# Side-chain swaps in a nanobody against HSDR_N

The target is the N-terminal region of a type I restriction enzyme R protein (HSDR_N) from an uncultured bacterium. The site on it consists mostly of loops, with contributions from strands and a little helix.

Target sequence: MPSWVRQHFVHFLLAHKGYPQALMANEVQVQLNGTKKRCDTVLYRRDLTARMIVEYKAPEIEITQKVFDQITRYNMVLKVDYLIVSNGLQHYCCRIDYEHNSYTFLQDIPEYQNL

Starting nanobody sequence: EVQLVESGGGLVQPGRSLTLSCAASGFSIINYIAGWYRQAPGKQRELVAAIYSDGTYYADSVKGRFTISRDNAKNSIYLQMNSLRPEDTALYYCALRDPSGLSPPPPSGIYWGQGTQVTVSS

The two are predicted to dock like this:
Amino acid sequence: MPSWVRQHFVHFLLAHKGYPQALMANEVQVQLNGTKKRCDTVLYRRDLTARMIVEYKAPEIEITQKVFDQITRYNMVLKVDYLIVSNGLQHYCCRIDYEHNSYTFLQDIPEYQNL
Amino acid sequence: EVQLVESGGGLVQPGRSLTLSCAASGFSIINYIAGWYRQAPGKQRELVAAIYSDGTYYADSVKGRFTISRDNAKNSIYLQMNSLRPEDTALYYCALRDPSGLSPPPPSGIYWGQGTQVTVSS
């Protein structure tokens, strides 16, 4: 995954959606049940709780429903409420419903104040 | 043993400055999100400023007056508070969040200090 994909999208969140840079963590390694998992970008609320994860793909990789499903299920164990998948050219945002083990696509990425 | 110890609070006149310090021991702060919170009597605790890597955040009420900084060699976080106003009166806490502690078991992935009182009064 080229670094410009993340840099471009992080700048978009900062400049156009009001996400503060100090509350975005990139390349986060998490230990979960003895297994390492890397999250590309984690977004935190002002109470410092993790609220959203962004996962990046190379620009040549199309983000199909199957790709999105796989990424969403891989990240559901982290119990964040929102997931974005971006390849720099396409980006999709969903809200995760843990009660029904499902998710719903959002029309737009939430403003930080609503996160 | 992990400890966060705030210092630098006190009674000051409006328009004066204070520097708050938060010294961490028992772990390195290098990869933590660091924040200063404040809580006035009868109010909810609010995030005043945060620093992570090279990024900062400031609440609108303190922008241009407060500056957060970090010294990794001293394992410490600072809040420079200039042009203090009576509404800045509060108990100020530092907090550190390990970003790798996302969900269970990490509701305790945030470390809090005991707080230092800042009182701005004539």

All structures and binding effects described here are computed predictions, and none has been measured. Residues are numbered sequentially along each chain, not by an antibody scheme.

The binder is a 122-residue nanobody that initially meets the target with its three variable loops (CDR1, CDR2 and CDR3) and part of its framework. Each design makes one swap in the reference, the best design so far, and is compared with it.

## R97Y

Problem: What happens when Arg97 in the binder's CDR3 becomes tyrosine?

Solution: R97Y ranks far worse, so the starting design remains the reference. Arg97 lies against target Tyr44 and Leu48 and hydrogen-bonds to the Leu48 backbone. With tyrosine, the binder cannot be placed reliably. A rigid ring probably cannot reproduce arginine's combination of flexible packing and hydrogen bonding.

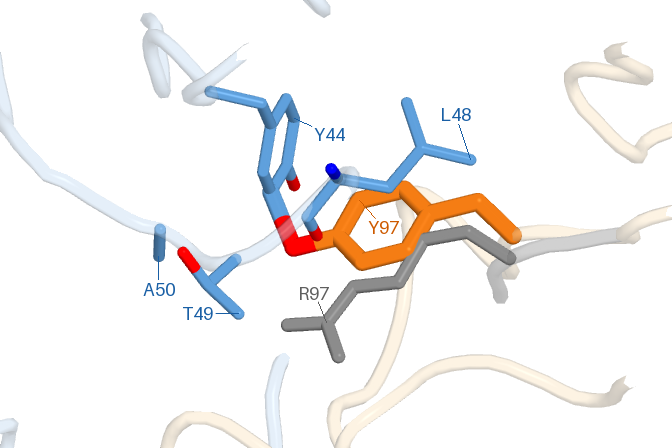
R97Y is shown with the old side chain in gray, the new one in orange, and target Tyr44, Leu48, Thr49 and Ala50 in blue. Each close-up shows one of several predicted models, with close polar atoms joined by dashes; the text follows the consensus of the predictions, so the two can differ.

## G101I

Problem: How does the binder respond to isoleucine in place of its CDR3 Gly101?

Solution: G101I leaves the ranking essentially unchanged and is not kept. Neither residue makes a lasting contact with the target, so the added side chain appears to have nothing to engage.

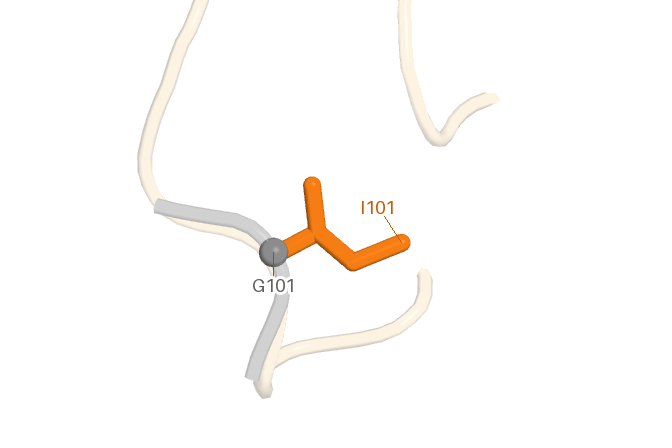
G101I is shown with no target residue near enough to draw.

## P99Y

Problem: What follows from replacing the binder's Pro99, in CDR3, with tyrosine?

Solution: P99Y brings a large predicted loss and is dropped. Pro99 rests against target Ala25 and Val28, and its backbone hydrogen-bonds to target Tyr44. The tyrosine design has no dependable binding arrangement, perhaps because its ring is too large for this space.

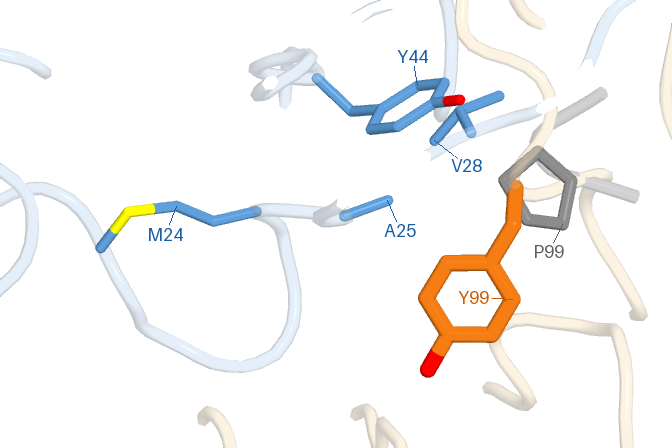
P99Y is laid onto the reference pose beside target Met24, Ala25, Val28 and Tyr44.

## P99T

Problem: How does threonine fare at the same binder position?

Solution: P99T ranks better and becomes the reference. Thr99 keeps the contact with target Ala25 but gives up the Val28 contact and the Tyr44 hydrogen bond. Elsewhere, binder Ile33 in CDR1 now reaches target Leu23. The local contacts do not explain the gain, though a small residue without proline's backbone constraint may let the loop settle differently.

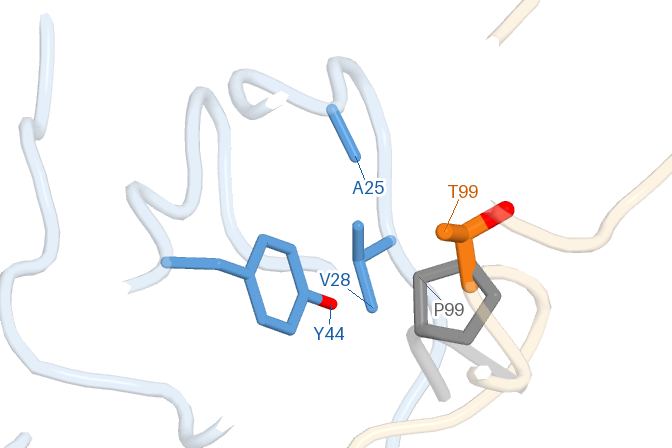
P99T is shown with target Ala25, Val28 and Tyr44.

## S100R

Problem: What does arginine do in place of the binder's Ser100, in CDR3?

Solution: With S100R the nanobody is far less likely to bind, by the model, so serine stays. Ser100 only grazes target Gln29, yet the swap leaves no credible complex. That faint contact explains little, but a long, charged side chain may be hard to accommodate here.

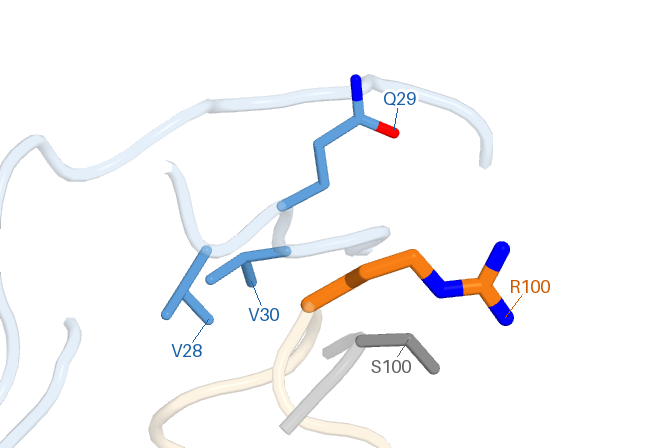
S100R appears beside target Val28, Gln29 and Val30.

## G101I in the P99T background

Problem: What does swapping binder Gly101 for isoleucine do now that Thr99 is present?

Solution: G101I gives a predicted gain, making P99T/G101I the reference. In this background, Gly101 shares a backbone hydrogen bond with target Gln29, whereas Ile101 leans against target Gln31. The two tests of this swap differ only by P99T, which suggests that threonine positions the loop where isoleucine can find a partner.

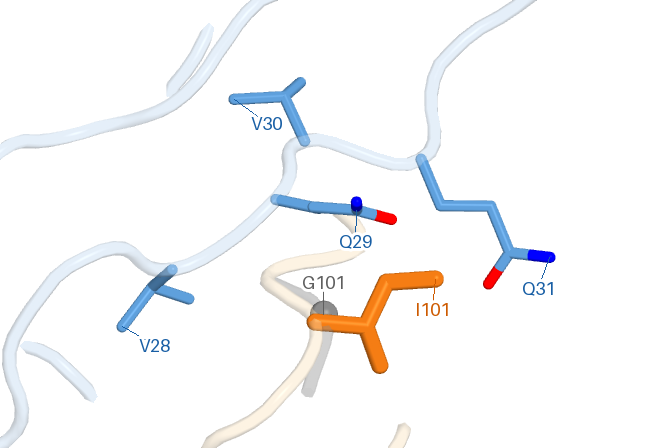
G101I is shown with target Val28, Gln29, Val30 and Gln31.

## Y52I

Problem: What is the effect of changing Tyr52 in the binder's CDR2 to isoleucine?

Solution: Y52I ranks far worse and is set aside. Tyr52 covers target Ala22, Met24 and Ala25, while Ile52 meets target Leu23 and Tyr44 in a shifted pose. Binder Ile33 picks up target Leu48, and binder Tyr57 picks up target Leu23. However, binder Arg97 loses target Tyr44, and binder Ile110 loses target Leu48. The new hydrophobic contacts seem to come at the expense of CDR3's hold.

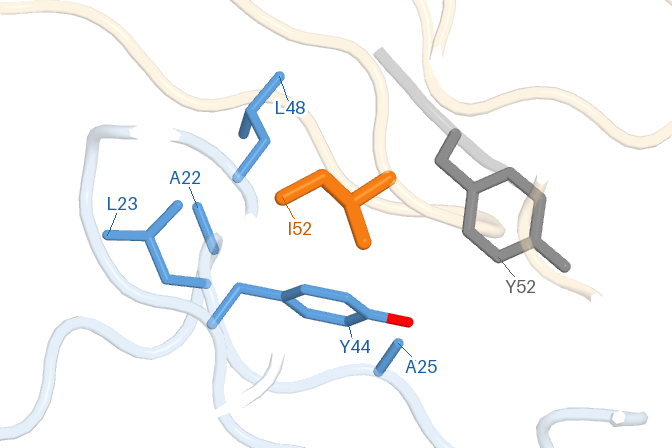
Y52I is shown with the old binder laid onto the new pose, near target Ala22, Leu23, Ala25, Tyr44 and Leu48.

## I51W

Problem: How does tryptophan compare with the binder's Ile51, in CDR2?

Solution: I51W causes a large predicted loss, and the reference stands. Ile51 only brushes target Ala22, and the tryptophan design finds no reliable placement. With so little contact to lose, the likelier cause is that the bulky ring disturbs the binder's own CDR2.

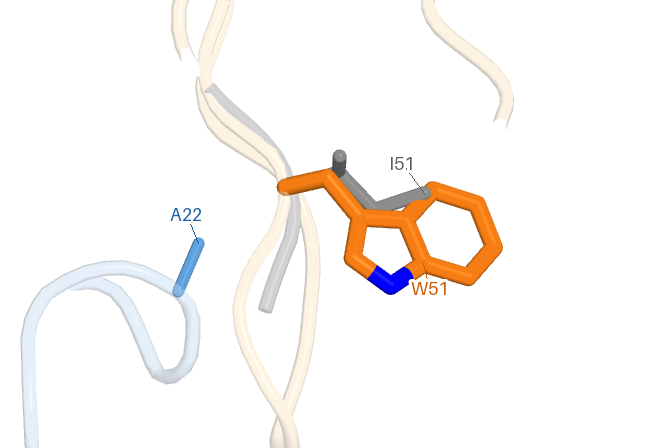
I51W is overlaid on the reference pose near target Ala22.

## D98F

Problem: What happens if the binder's Asp98, in CDR3, becomes phenylalanine?

Solution: By the model, D98F makes binding far less likely, so it is not adopted. Asp98 has only marginal contact with target Tyr44, but no trustworthy complex emerges with phenylalanine. The contacts offer no clear cause, although a small polar residue may help shape the loop.

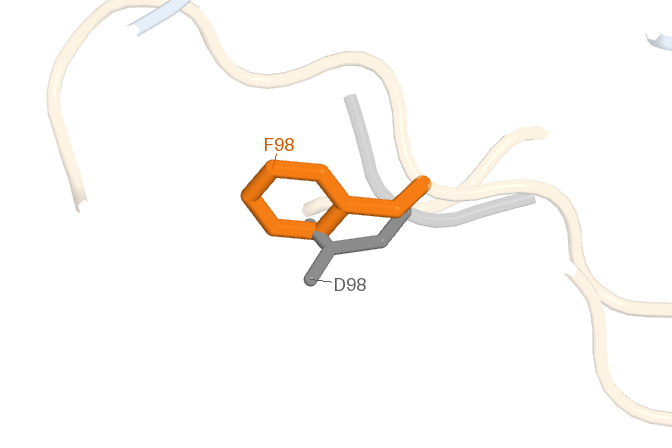
D98F is laid onto the reference pose, with no target residue close enough to draw.

## S100I

Problem: How does the binder fare with isoleucine in place of its Ser100?

Solution: S100I ranks far worse and is discarded. In the current reference, Ser100 and target Gln29 share a backbone hydrogen bond, while the isoleucine design has no well-defined pose. Since arginine also fares badly, this close approach between the chains may require a small side chain.

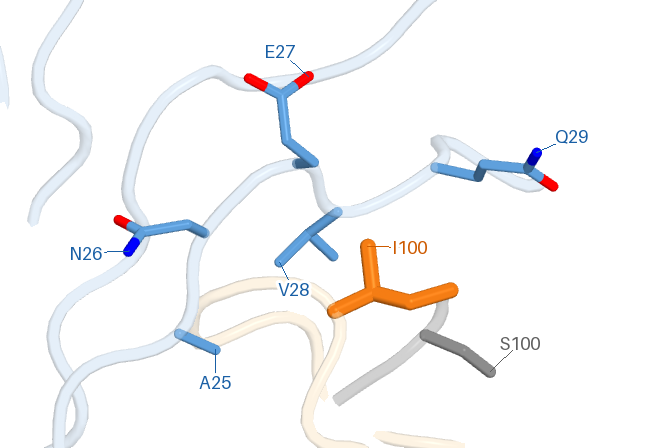
S100I is overlaid on the reference pose alongside target Ala25 through Gln29.

## A50D

Problem: What results from putting aspartate at the binder's Ala50, in CDR2?

Solution: A large predicted loss follows A50D, so alanine is retained. Binder Ala50 lightly touches target Ala22 and Leu23, and the aspartate design cannot be positioned with confidence. Burying a charge beside these nonpolar residues would probably strip away its water without supplying a partner.

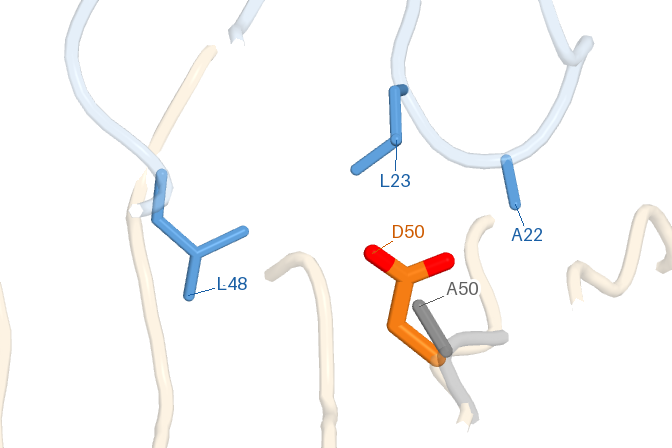
A50D is laid onto the reference pose near target Ala22, Leu23 and Leu48.

## G55I

Problem: Where does the design rank when the binder's Gly55, in CDR2, becomes isoleucine?

Solution: G55I ranks worse and is not carried forward. Gly55 skims target Gln21 and Ala22, and Ile55 makes fuller contact with both, so the contacts do not account for the loss. Glycine may allow a backbone turn that a branched residue strains.

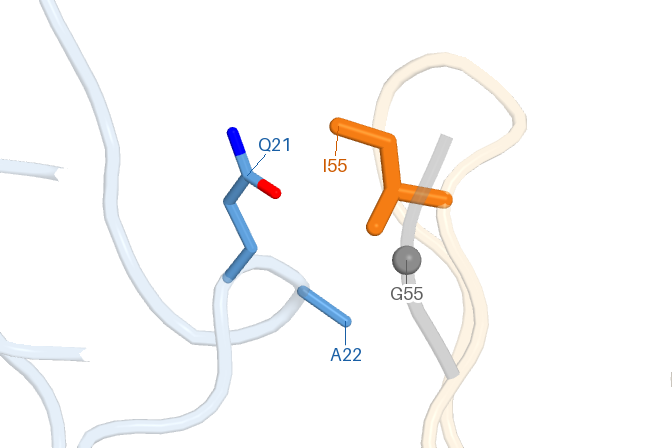
G55I appears with target Gln21 and Ala22.

## L102N

Problem: What does asparagine do in place of the binder's Leu102, in CDR3?

Solution: The L102N design is far less likely to bind, by the model, and leucine stays. Leu102 forms backbone-to-backbone hydrogen bonds with target Gln29 and Gln31 and sits against Leu78 on a target helix. Asparagine yields no convincing complex. It has the same backbone groups, so leucine's hydrophobic side chain may be what holds this stretch in place.

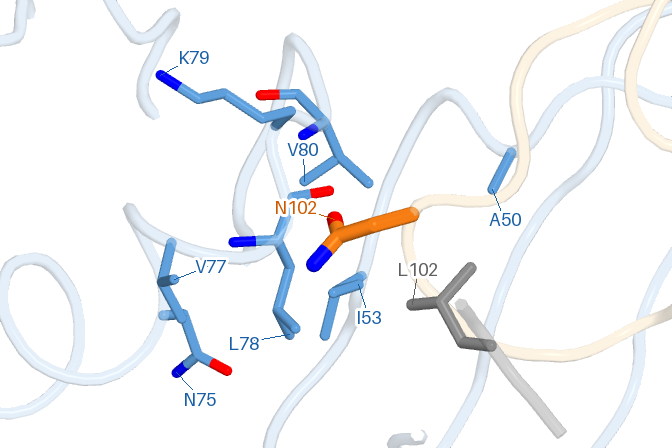
L102N is overlaid on the reference pose among target residues including Ala50, Ile53, Val77, Leu78 and Val80.

## Y52N

Problem: How does asparagine compare with the binder's Tyr52, in CDR2?

Solution: Y52N delivers a predicted gain, and Y52N/P99T/G101I becomes the reference. Where tyrosine lies across target Ala22, Met24 and Ala25, asparagine keeps the Ala22 contact and hydrogen-bonds to the target backbone at Gln21 and Met24. Binder Asp54 also gains contact with target Gln21, as does binder Thr99 with target Tyr44. A short amide apparently matches this loop's backbone better than a long aromatic group or nonpolar isoleucine does.

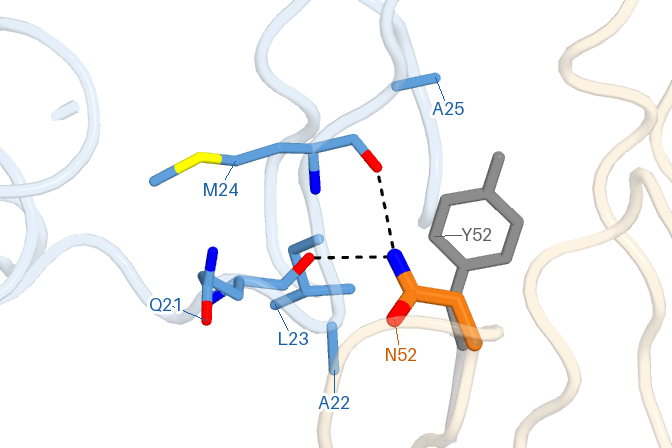
Y52N is shown beside target Gln21 through Ala25.

## I110L

Problem: What follows when the binder's Ile110, in CDR3, becomes leucine?

Solution: I110L ranks about level with the reference, which stays as it is. Ile110 contacts target Leu48 and Thr49, while Leu110 contacts only Leu48. Either hydrophobic shape seems adequate, and the Thr49 contact appears to matter little.

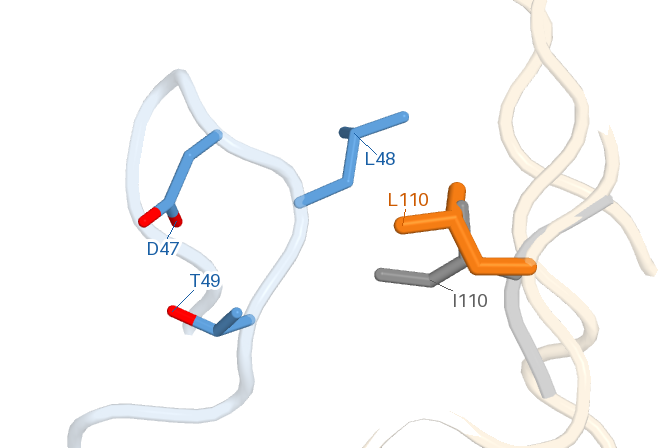
I110L appears with target Asp47, Leu48 and Thr49.

## D98W

Problem: What is the effect of tryptophan at the binder's Asp98?

Solution: D98W produces a large predicted loss and is dropped. Aspartate's glancing contact with target Tyr44 gives way to a design with no reliable pose. As with phenylalanine, a large aromatic group may distort CDR3.

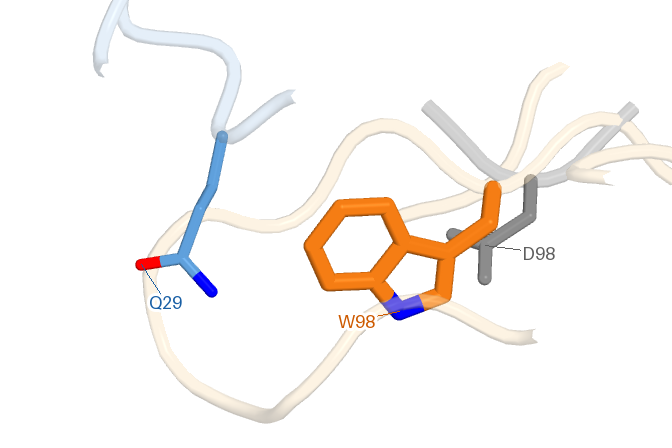
D98W is shown near target Gln29.

## P107G

Problem: What happens when the binder's Pro107, in CDR3, becomes glycine?

Solution: P107G makes the nanobody more likely to bind, by the model, and joins the reference. Both proline and glycine merely brush target Thr49, and the new contacts arise nearby. Binder Ser103 hydrogen-bonds to the backbone of target Gln31, binder Pro104 meets target Leu32, and binder Pro106 forms a backbone-to-backbone hydrogen bond with target Ala50. Glycine's flexibility probably lets these neighbors settle against the target.

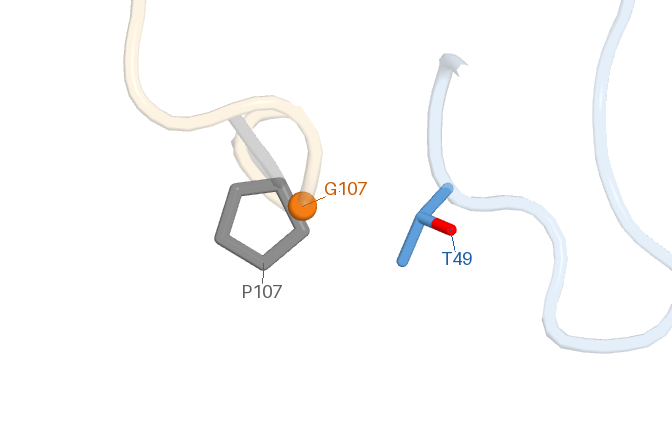
P107G appears beside target Thr49.

## D98N

Problem: How does the design fare with asparagine replacing the binder's Asp98?

Solution: D98N gives no appreciable predicted change, so aspartate remains. Both residues make only faint contact with target Tyr44. Taken with the two aromatic swaps, this suggests that small size and polarity matter more here than negative charge.

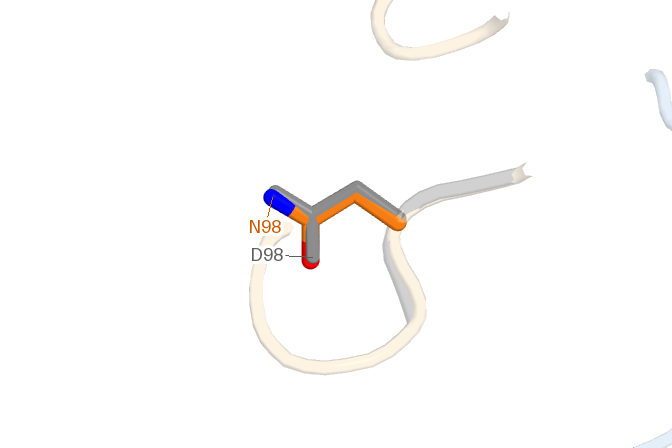
D98N is shown without target residues, as none is close enough to draw.

## Y52N/P99T/G101I/P107G

The best design overall carries Y52N/P99T/G101I/P107G. It ranks far better than the starting nanobody, and its interface is predicted with confidence.

Final sequence: EVQLVESGGGLVQPGRSLTLSCAASGFSIINYIAGWYRQAPGKQRELVAAINSDGTYYADSVKGRFTISRDNAKNSIYLQMNSLRPEDTALYYCALRDTSILSPPPGSGIYWGQGTQVTVSS

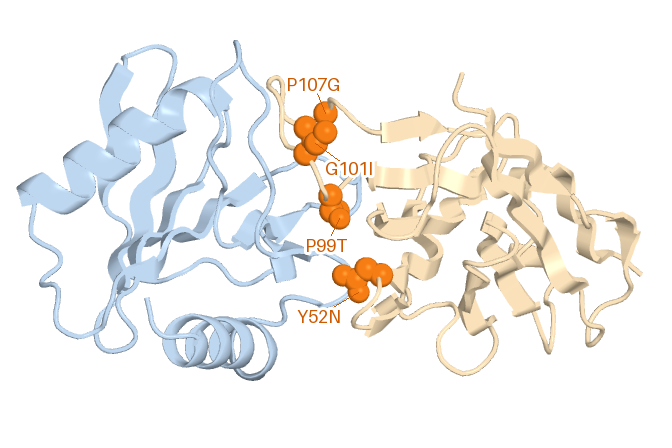
The whole final complex shows the target in pale blue and the binder in pale orange, with the side chains changed by Y52N/P99T/G101I/P107G as orange spheres.

## What this target wants from a binder

The predictions favor a binder that covers target Tyr44 and Leu48. Binder Arg97 and Ile33 contact both, with the arginine adding a hydrogen bond, and either isoleucine or leucine serves at binder position 110. Binder Tyr37, Leu47 and Tyr57 engage neighboring target Arg46, although these three and Ile33 are untested by swaps.

Along the target stretch from Gln21 to Met24, the predictions favor hydrogen bonds to the backbone from a short amide, binder Asn52. Nearby on the binder, alanine is preferred to aspartate at 50, isoleucine to tryptophan at 51, and glycine to isoleucine at 55.

The favored CDR3 pairs its backbone with target Gln29 and Gln31 and extends to target Leu32, Ala50 and Leu78. On the binder, this goes with a small polar residue at 98, threonine at 99, serine at 100, hydrophobic leucine at 102 and flexible glycine at 107. Isoleucine at 101 helps once Thr99 is present.

The binder swaps to avoid, by these predictions, are aromatic rings at 97 through 99, larger side chains at 100, isoleucine at 52 and a polar amide at 102. Even positions that hardly meet the target can be costly to change, probably because they shape the loops that carry the interface.